# Reading a nanobody interface, one mutation at a time

Our target is a DUF6922 domain-containing protein from Mucilaginibacter.

Target sequence: MDKPILSKQAFWDVDMDSIDYEKNALFVMESVINSGSLEDFRSIKRFYGDKKIAKTIINTKELGPKEVNFCCHVFKLKLQDFIYPIKKHSPALSADYYGA

Starting nanobody: QVQLQESGGGLVQPGGSLRLSCAASGSISMIFAMGWYRQDPGKGRELVALIIFNGRTEYAGSVKGRFTISRDNAKNTVYLEMSSLKPEDTAVYYCNAERLSFDSEGENFWGQGTQVTVSS

Every structure and every change in binding you'll hear about is computed, not measured in the lab, so whether any of these designs really binds is unknown.

## CDR2 and its neighbours

The starting nanobody is our first parent, which is my word for the best design so far. Residues are numbered straight along each chain.

The first mutant carries I52P, R56S and D103N. In the parent, Ile52 in CDR2 rests on the target's Ser37 and Leu38. Arg56, also in CDR2, hydrogen-bonds to Gln9 and to the backbone of Ser35, and lies against Gln9, Gly36 and Ser37. Asp103 in CDR3 uses its own backbone to bond with Asp50. The predicted outcome of I52P, R56S and D103N is a large loss of binding to the target. The model can't place this mutant with confidence, so there are no new contacts to read. One plausible reason is that serine is too short to replace arginine's reach, but the three mutations aren't separated. The parent stays.

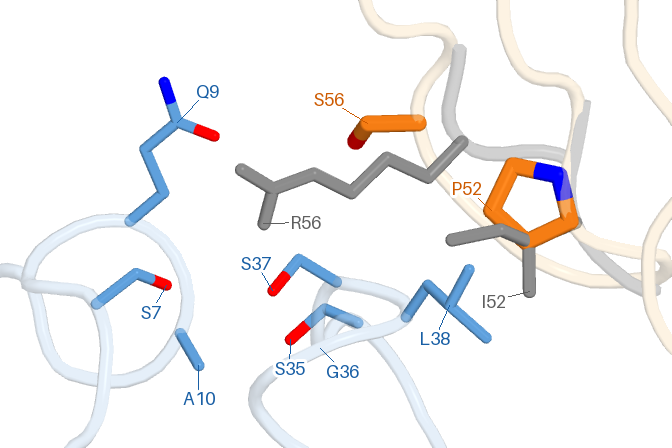
I52P and R56S laid onto the parent's pose, old side chains gray, new ones orange and target residues blue, including Gln9, Ser35, Gly36, Ser37 and Leu38. Only one of the repeated predictions is pictured each time, with dashes for its possible hydrogen bonds; a bond that most other predictions lack is treated as absent in the text.

Next come I52V and F53Q. Ile52 we've met; its neighbour Phe53 sits against the target's Phe41, Lys66, Glu67 and Phe70. With I52V and F53Q introduced, the predicted affinity of the binder for the target falls steeply. Again no reliable placement emerges. Glutamine is polar and not aromatic, so it probably makes a poor partner for Phe41 and Phe70, though I52V may contribute. We keep the same parent.

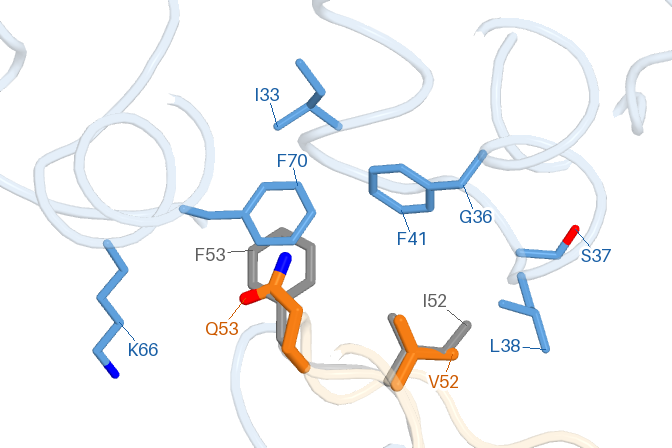
I52V and F53Q, with target residues including Ser37, Leu38, Phe41, Lys66 and Phe70.

Now F32H with N54R. Phe32, in CDR1, nestles against Leu38, Phe41 and Phe70 of the target. Asn54, in CDR2, hydrogen-bonds through its side chain to the backbone of Gly36. The binder with F32H and N54R is expected to bind the target far less avidly than the parent. The model finds no trustworthy pose here either. Histidine is more polar than phenylalanine, which may suit that greasy patch badly, but the pair can't be untangled. The parent is unchanged.

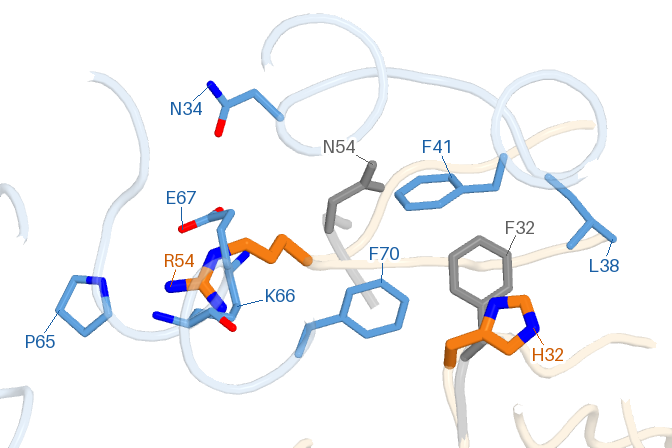
F32H and N54R laid onto the parent's pose, with target residues including Leu38, Phe41, Lys66 and Phe70.

## Single positions in each loop

The next mutant has one mutation, M30S. Met30, in CDR1, touches the target's His73. M30S is predicted to have no real effect on binding. Ser30 still touches His73, so the long methionine side chain seems to add little here. The parent holds its place.

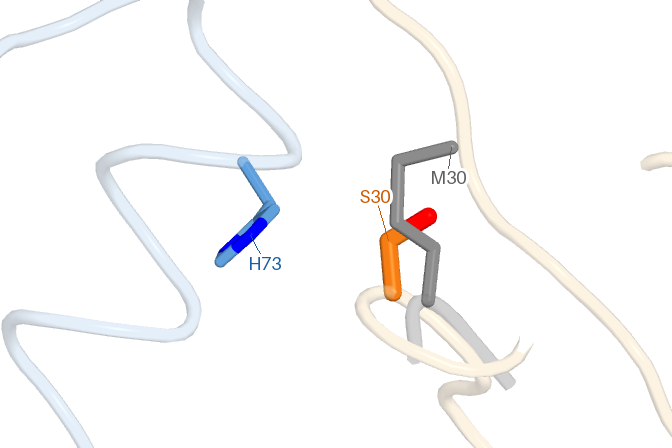
M30S beside His73 of the target.

Another single mutation is F53W, which swaps one aromatic for a bigger one. Phe53 still starts from Phe41, Lys66, Glu67 and Phe70. The predicted outcome of F53W is a loss of binding to the target. Trp53 meets Ile33, Glu67 and Phe70 but gives up Phe41 and Lys66. Further off, the binder's Phe102 loses its backbone bond with Val74, while a few new contacts appear elsewhere. The bulkier ring probably doesn't settle where phenylalanine did. We stay with the parent.

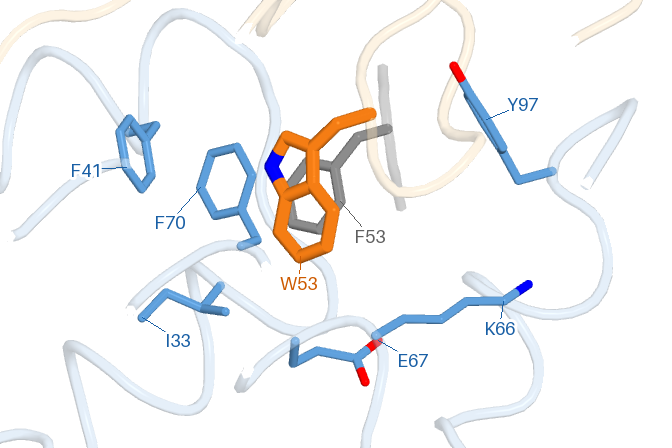
F53W, with Ile33, Phe41, Lys66, Glu67 and Phe70 of the target.

In CDR3 we try F102Y. Phe102 lies against the target's Asp50, Lys51, Phe75 and Lys76, and pairs backbone to backbone with Val74. With F102Y introduced, the predicted affinity of the binder for the target holds steady. Tyr102 keeps everything except the Lys51 contact. Tyrosine is still aromatic and nearly the same size, which likely explains the tolerance. The parent remains.

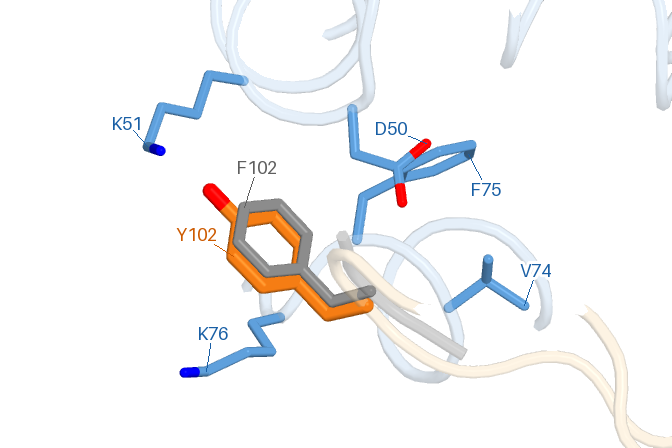
F102Y, with Asp50, Lys51, Val74, Phe75 and Lys76 of the target.

## Position 98, facing Leu38 and Arg42

Here is E98F. Glu98, in CDR3, forms a salt bridge with the target's Arg42, and the mutation removes that charge. The binder with E98F is predicted to bind the target much more avidly than the parent. Phe98 now packs against both Leu38 and Arg42, and the whole pose shifts. Phe32 reaches Ser37, and Asn54 bonds to the backbone of Asn34 and meets Lys66, while Ile52 lets go of Ser37 and Leu38. An aromatic side chain can pack on leucine and also on arginine, which may more than repay the lost salt bridge. This mutant becomes the parent.

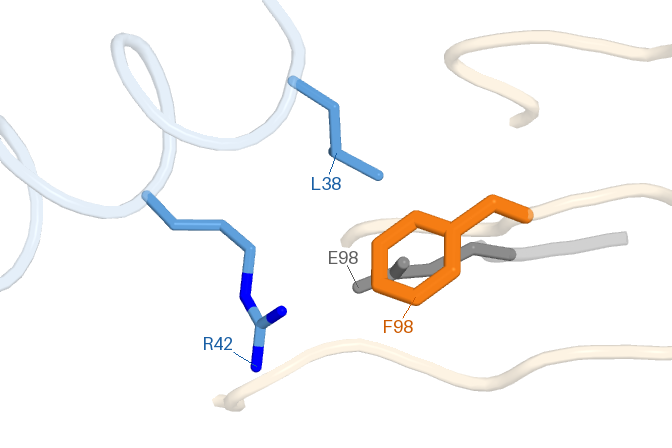
E98F, with Leu38 and Arg42 of the target.

We return to CDR2 with N54L and G55S. In the new parent, Asn54 bonds to the backbone of Asn34 and to Glu67, and rests on Lys66. Gly55 makes only slight contact with Leu93. Together, N54L and G55S are predicted to weaken binding severely. The modelled complex loses its confident arrangement. Leucine's side chain can't form hydrogen bonds, so Asn54's bonds have no replacement, though G55S isn't tested apart. The parent carries on.

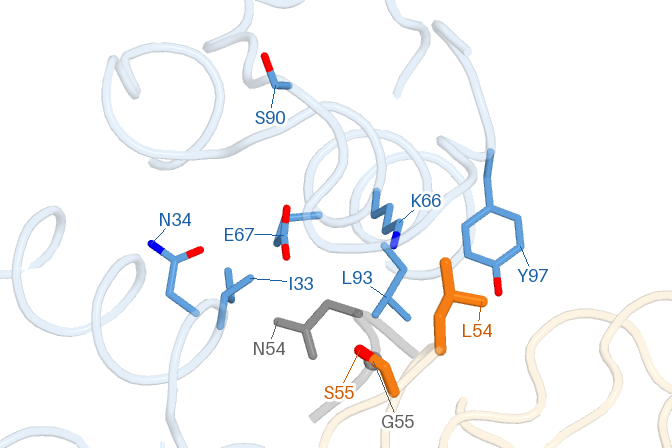
N54L and G55S, with target residues including Asn34, Lys66, Glu67 and Leu93.

The following mutant pairs F32I with F98V. Phe32 touches Ser37, Leu38, Phe41 and Phe70; Phe98 touches Leu38 and Arg42. The predicted outcome of F32I and F98V is a large loss of binding to the target. Ile32 misses Ser37, Val98 misses Arg42, and the pose shifts again, costing Asn54 its contacts with Asn34, Lys66 and Glu67. Both new side chains are smaller and lack a ring, so the surface is probably less well filled. Which one matters more is open. The parent stands.

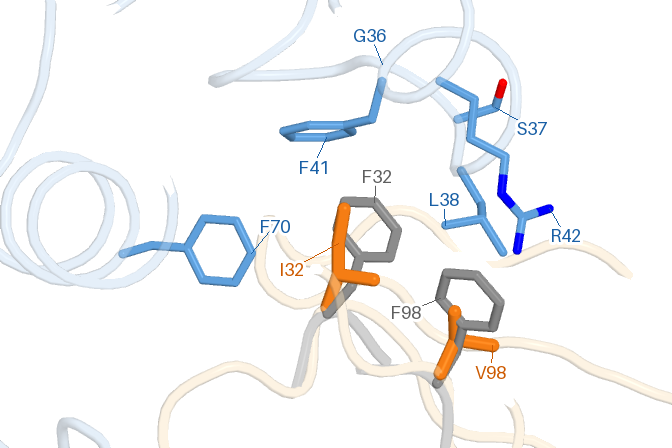
F32I and F98V, with Ser37, Leu38, Phe41, Arg42 and Phe70 among the target residues.

## Mutations across CDR2 and CDR3

Now F53E, E58H and S101Q. Phe53 currently packs on Ile33, Lys66, Glu67 and Phe70. Glu58, in CDR2, hydrogen-bonds to Gln9, and Ser101, in CDR3, bonds through its backbone to Lys45. With F53E, E58H and S101Q introduced, the predicted affinity of the binder for the target drops sharply. No dependable interface is left to inspect. A charged glutamate is likely a bad match for Ile33 and Phe70, but three changes share the result. The parent stays put.

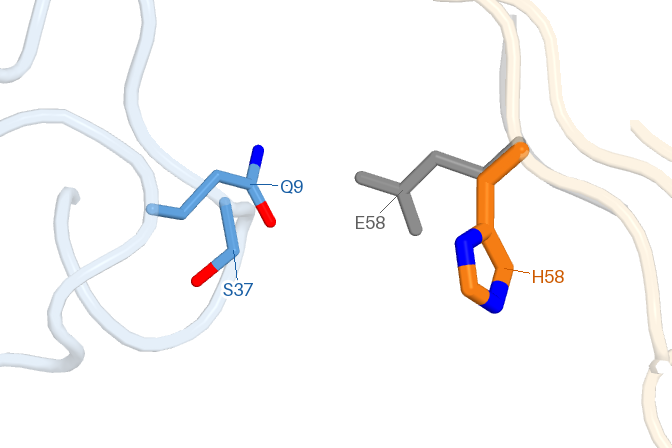
E58H laid onto the parent's pose, with Gln9 and Ser37 of the target.

S29A, F98L and S101F come next. Ser29, in CDR1, touches His73; Phe98 and Ser101 have the roles just described. The binder with S29A, F98L and S101F is expected to bind the target less avidly than the parent. Ala29 loses steady contact, Leu98 keeps Leu38 but not Arg42, and Phe101 retains the backbone bond to Lys45. The pose also shifts, and Asn54 trades Asn34's backbone for Ile33's. Losing the aromatic ring at 98 may hurt, although the mutations aren't isolated. We keep the parent.

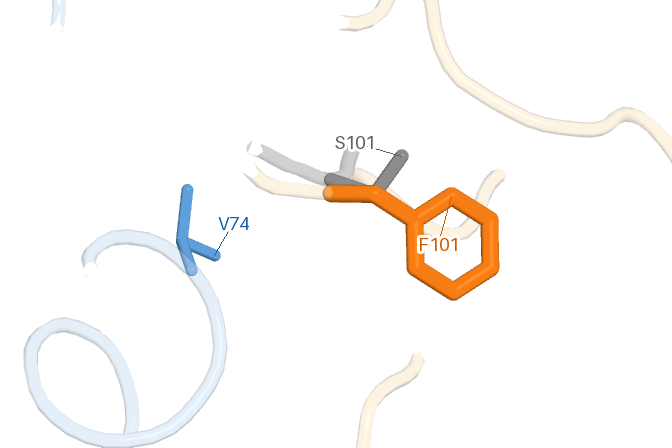
S101F, with Val74 of the target.

In the next mutant we have N54T, R56P and S101T. Arg56 now bonds to the backbone of Asn34, Ser35 and Gly36, and packs on Ser35 and Ala92. N54T, R56P and S101T together are predicted to weaken binding greatly. Thr54 touches only Glu67, Pro56 only Ser35, and Thr101 keeps its backbone bond. Proline has no side-chain group for hydrogen bonding, so the lost Arg56 bonds are a reasonable suspect, not a proven one. The parent is retained.

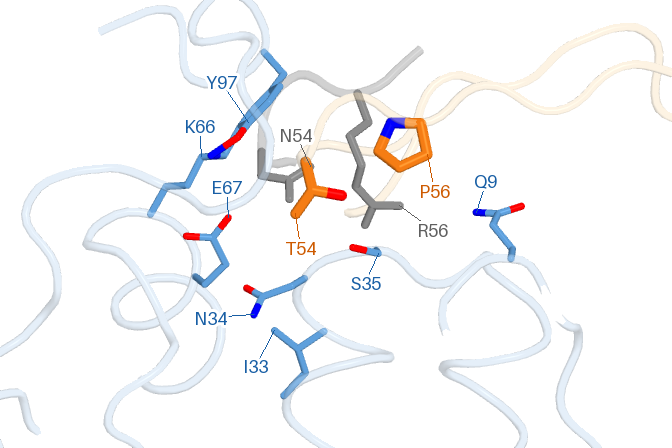
N54T and R56P, with target residues including Asn34, Ser35, Lys66 and Glu67.

Then a lone mutation, F98R, at the residue that packs on Leu38 and Arg42. The predicted outcome of F98R is a large loss of binding to the target. The model no longer offers a pose to trust. Arg98 would bring a positive charge towards Arg42, and like charges repel. The parent continues.

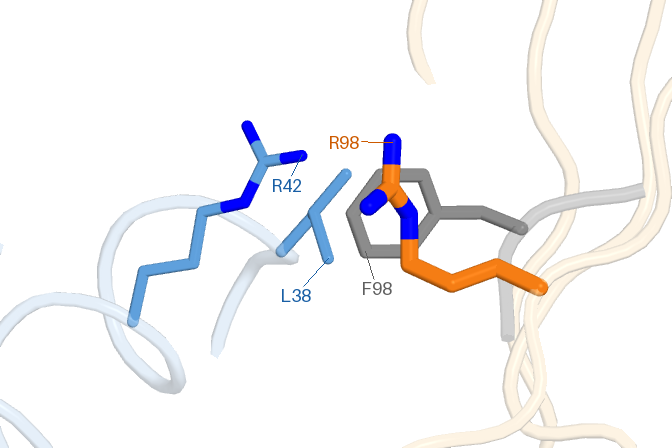
F98R, with Leu38 and Arg42 of the target.

## CDR1 and the acidic end of CDR3

We combine F32W with E105D. Phe32 sits on Ser37, Leu38, Phe41 and Phe70. Glu105, in CDR3, bonds through its backbone to Arg42 and makes salt bridges with Arg42 and Arg46. With F32W and E105D introduced, the predicted affinity of the binder for the target rises. Trp32 touches the same four residues, while Asp105 keeps the backbone bond and the Arg46 salt bridge but loses the one to Arg42. Leu100 and Asn54 also drop some contacts, so the contacts alone don't explain the gain. This mutant is the new parent.

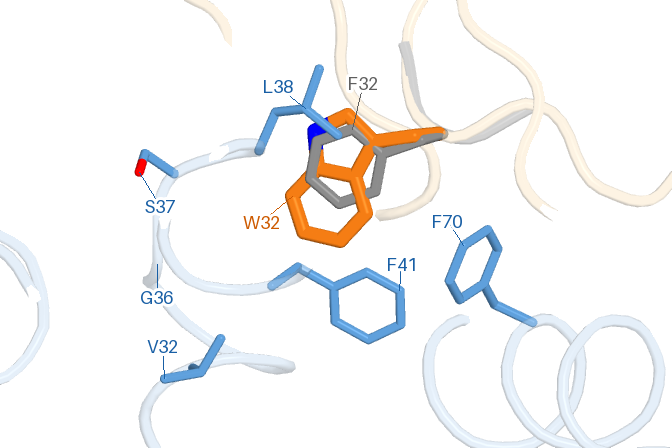
F32W, with target residues including Ser37, Leu38, Phe41 and Phe70.

Next, S29N, M30G and S104D. Ser29 touches His73, Met30 touches His73 and Val74, and Ser104, in CDR3, makes only slight contact with Lys45. The binder with S29N, M30G and S104D is predicted to bind the target more avidly than the parent. Asn29 keeps His73, Gly30 makes only light contact, and Asp104 gains a backbone bond to Lys45. Asp104 also adds a negative charge near that lysine, which may help, though the three mutations arrive together. We take this mutant forward as the parent.

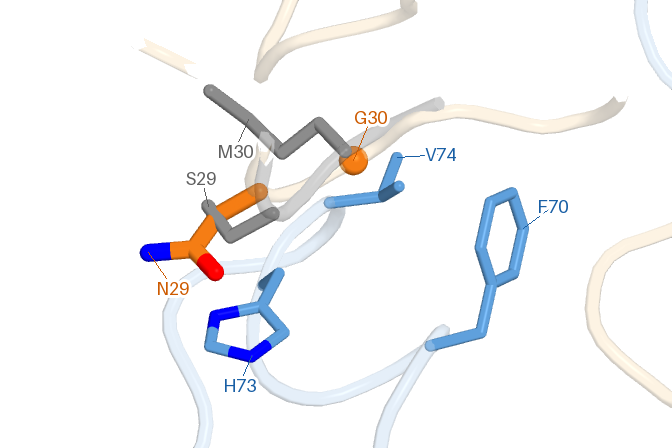
S29N and M30G, with Phe70, His73 and Val74 of the target.

## CDR2 and CDR3 together

Here we have R56Y, F102L and D105S. Arg56 holds the backbone of Asn34, Ser35 and Gly36; Phe102 packs around Asp50, Lys51, Phe75 and Lys76; Asp105 pairs with Arg46. R56Y, F102L and D105S are predicted to weaken binding drastically. No convincing pose survives. Serine carries no charge to pair with Arg46, which may be part of the trouble, but the mutations can't be ranked. The parent stays.

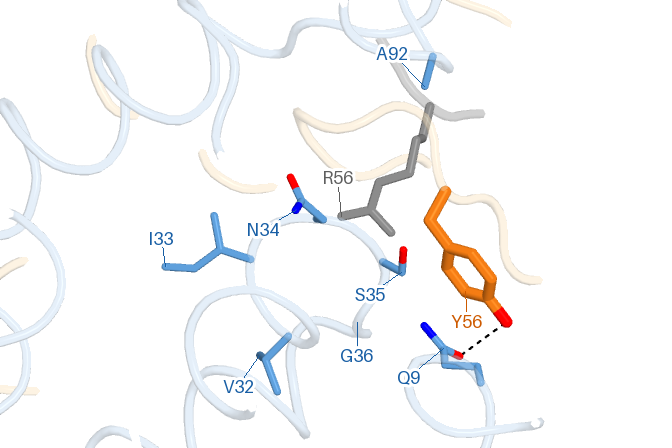
R56Y, with target residues including Asn34, Ser35, Gly36 and Ala92.

Now F53V and F98V. Phe53 packs on Ile33, Lys66, Glu67 and Phe70, and Phe98 on Leu38 and Arg42. The predicted outcome of F53V and F98V is a large loss of binding to the target. Val53 only grazes Lys66, and Val98 keeps Leu38 alone. Asn54 loses Glu67 as well. Valine is smaller and has no ring, so both sites are probably underfilled. The parent is kept.

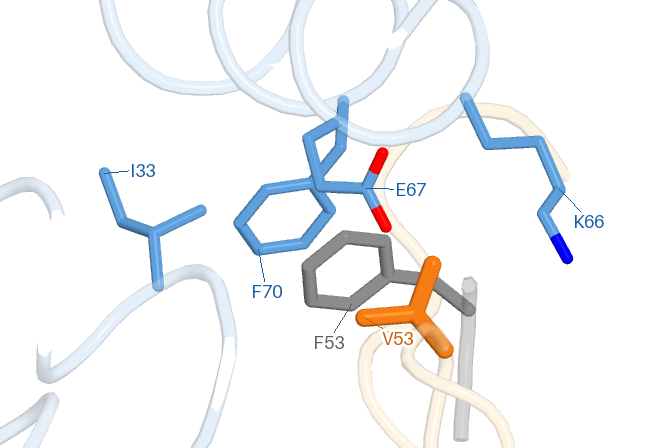
F53V, with Ile33, Lys66, Glu67 and Phe70 of the target.

The best design overall is therefore the mutant that introduced S29N, M30G and S104D, which also carries E98F, F32W and E105D. Its predicted gain over the starting nanobody is large.

Final nanobody: QVQLQESGGGLVQPGGSLRLSCAASGSINGIWAMGWYRQDPGKGRELVALIIFNGRTEYAGSVKGRFTISRDNAKNTVYLEMSSLKPEDTAVYYCNAFRLSFDDDGENFWGQGTQVTVSS

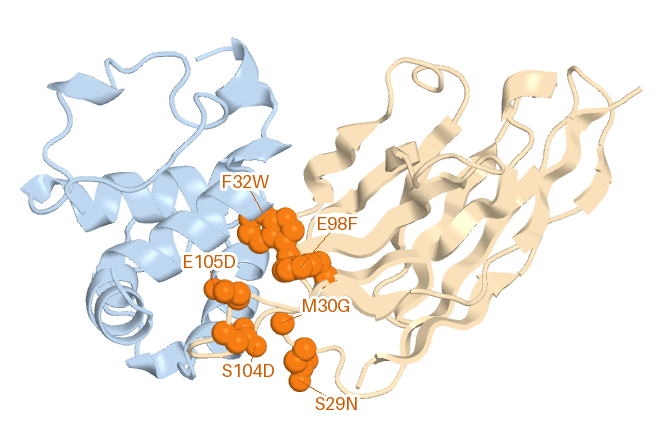
The whole final complex, target pale blue and binder pale orange, with the side chains that differ from the start shown as orange spheres.

## What this target wants from a binder

The predictions favor aromatic side chains at three binder positions around the target's Leu38, Arg42 and Phe70. Position 98 gives the clearest lesson: phenylalanine beats glutamate, and arginine fails on its own. Leucine and valine also lose there, but only in company. Position 53 favors phenylalanine specifically, since even tryptophan alone costs binding. Position 32 accepts phenylalanine or tryptophan; histidine and isoleucine appear only in losing combinations.

In CDR2, keep Asn54 and Arg56, whose side chains bond to the target's backbone. Every replacement tried at either one loses, though always alongside other mutations. At position 102, phenylalanine and tyrosine look interchangeable, while leucine is doubtful.

Near Lys45 and Arg46, acidic residues at 104 and 105 fit the best design, with their separate shares unknown. Position 30 asks for little: serine matches methionine, and glycine sits in the best design. What to avoid, then, is positive charge facing Arg42, a small or polar side chain where an aromatic packs, and the loss of the CDR2 side chains that hold the target's backbone.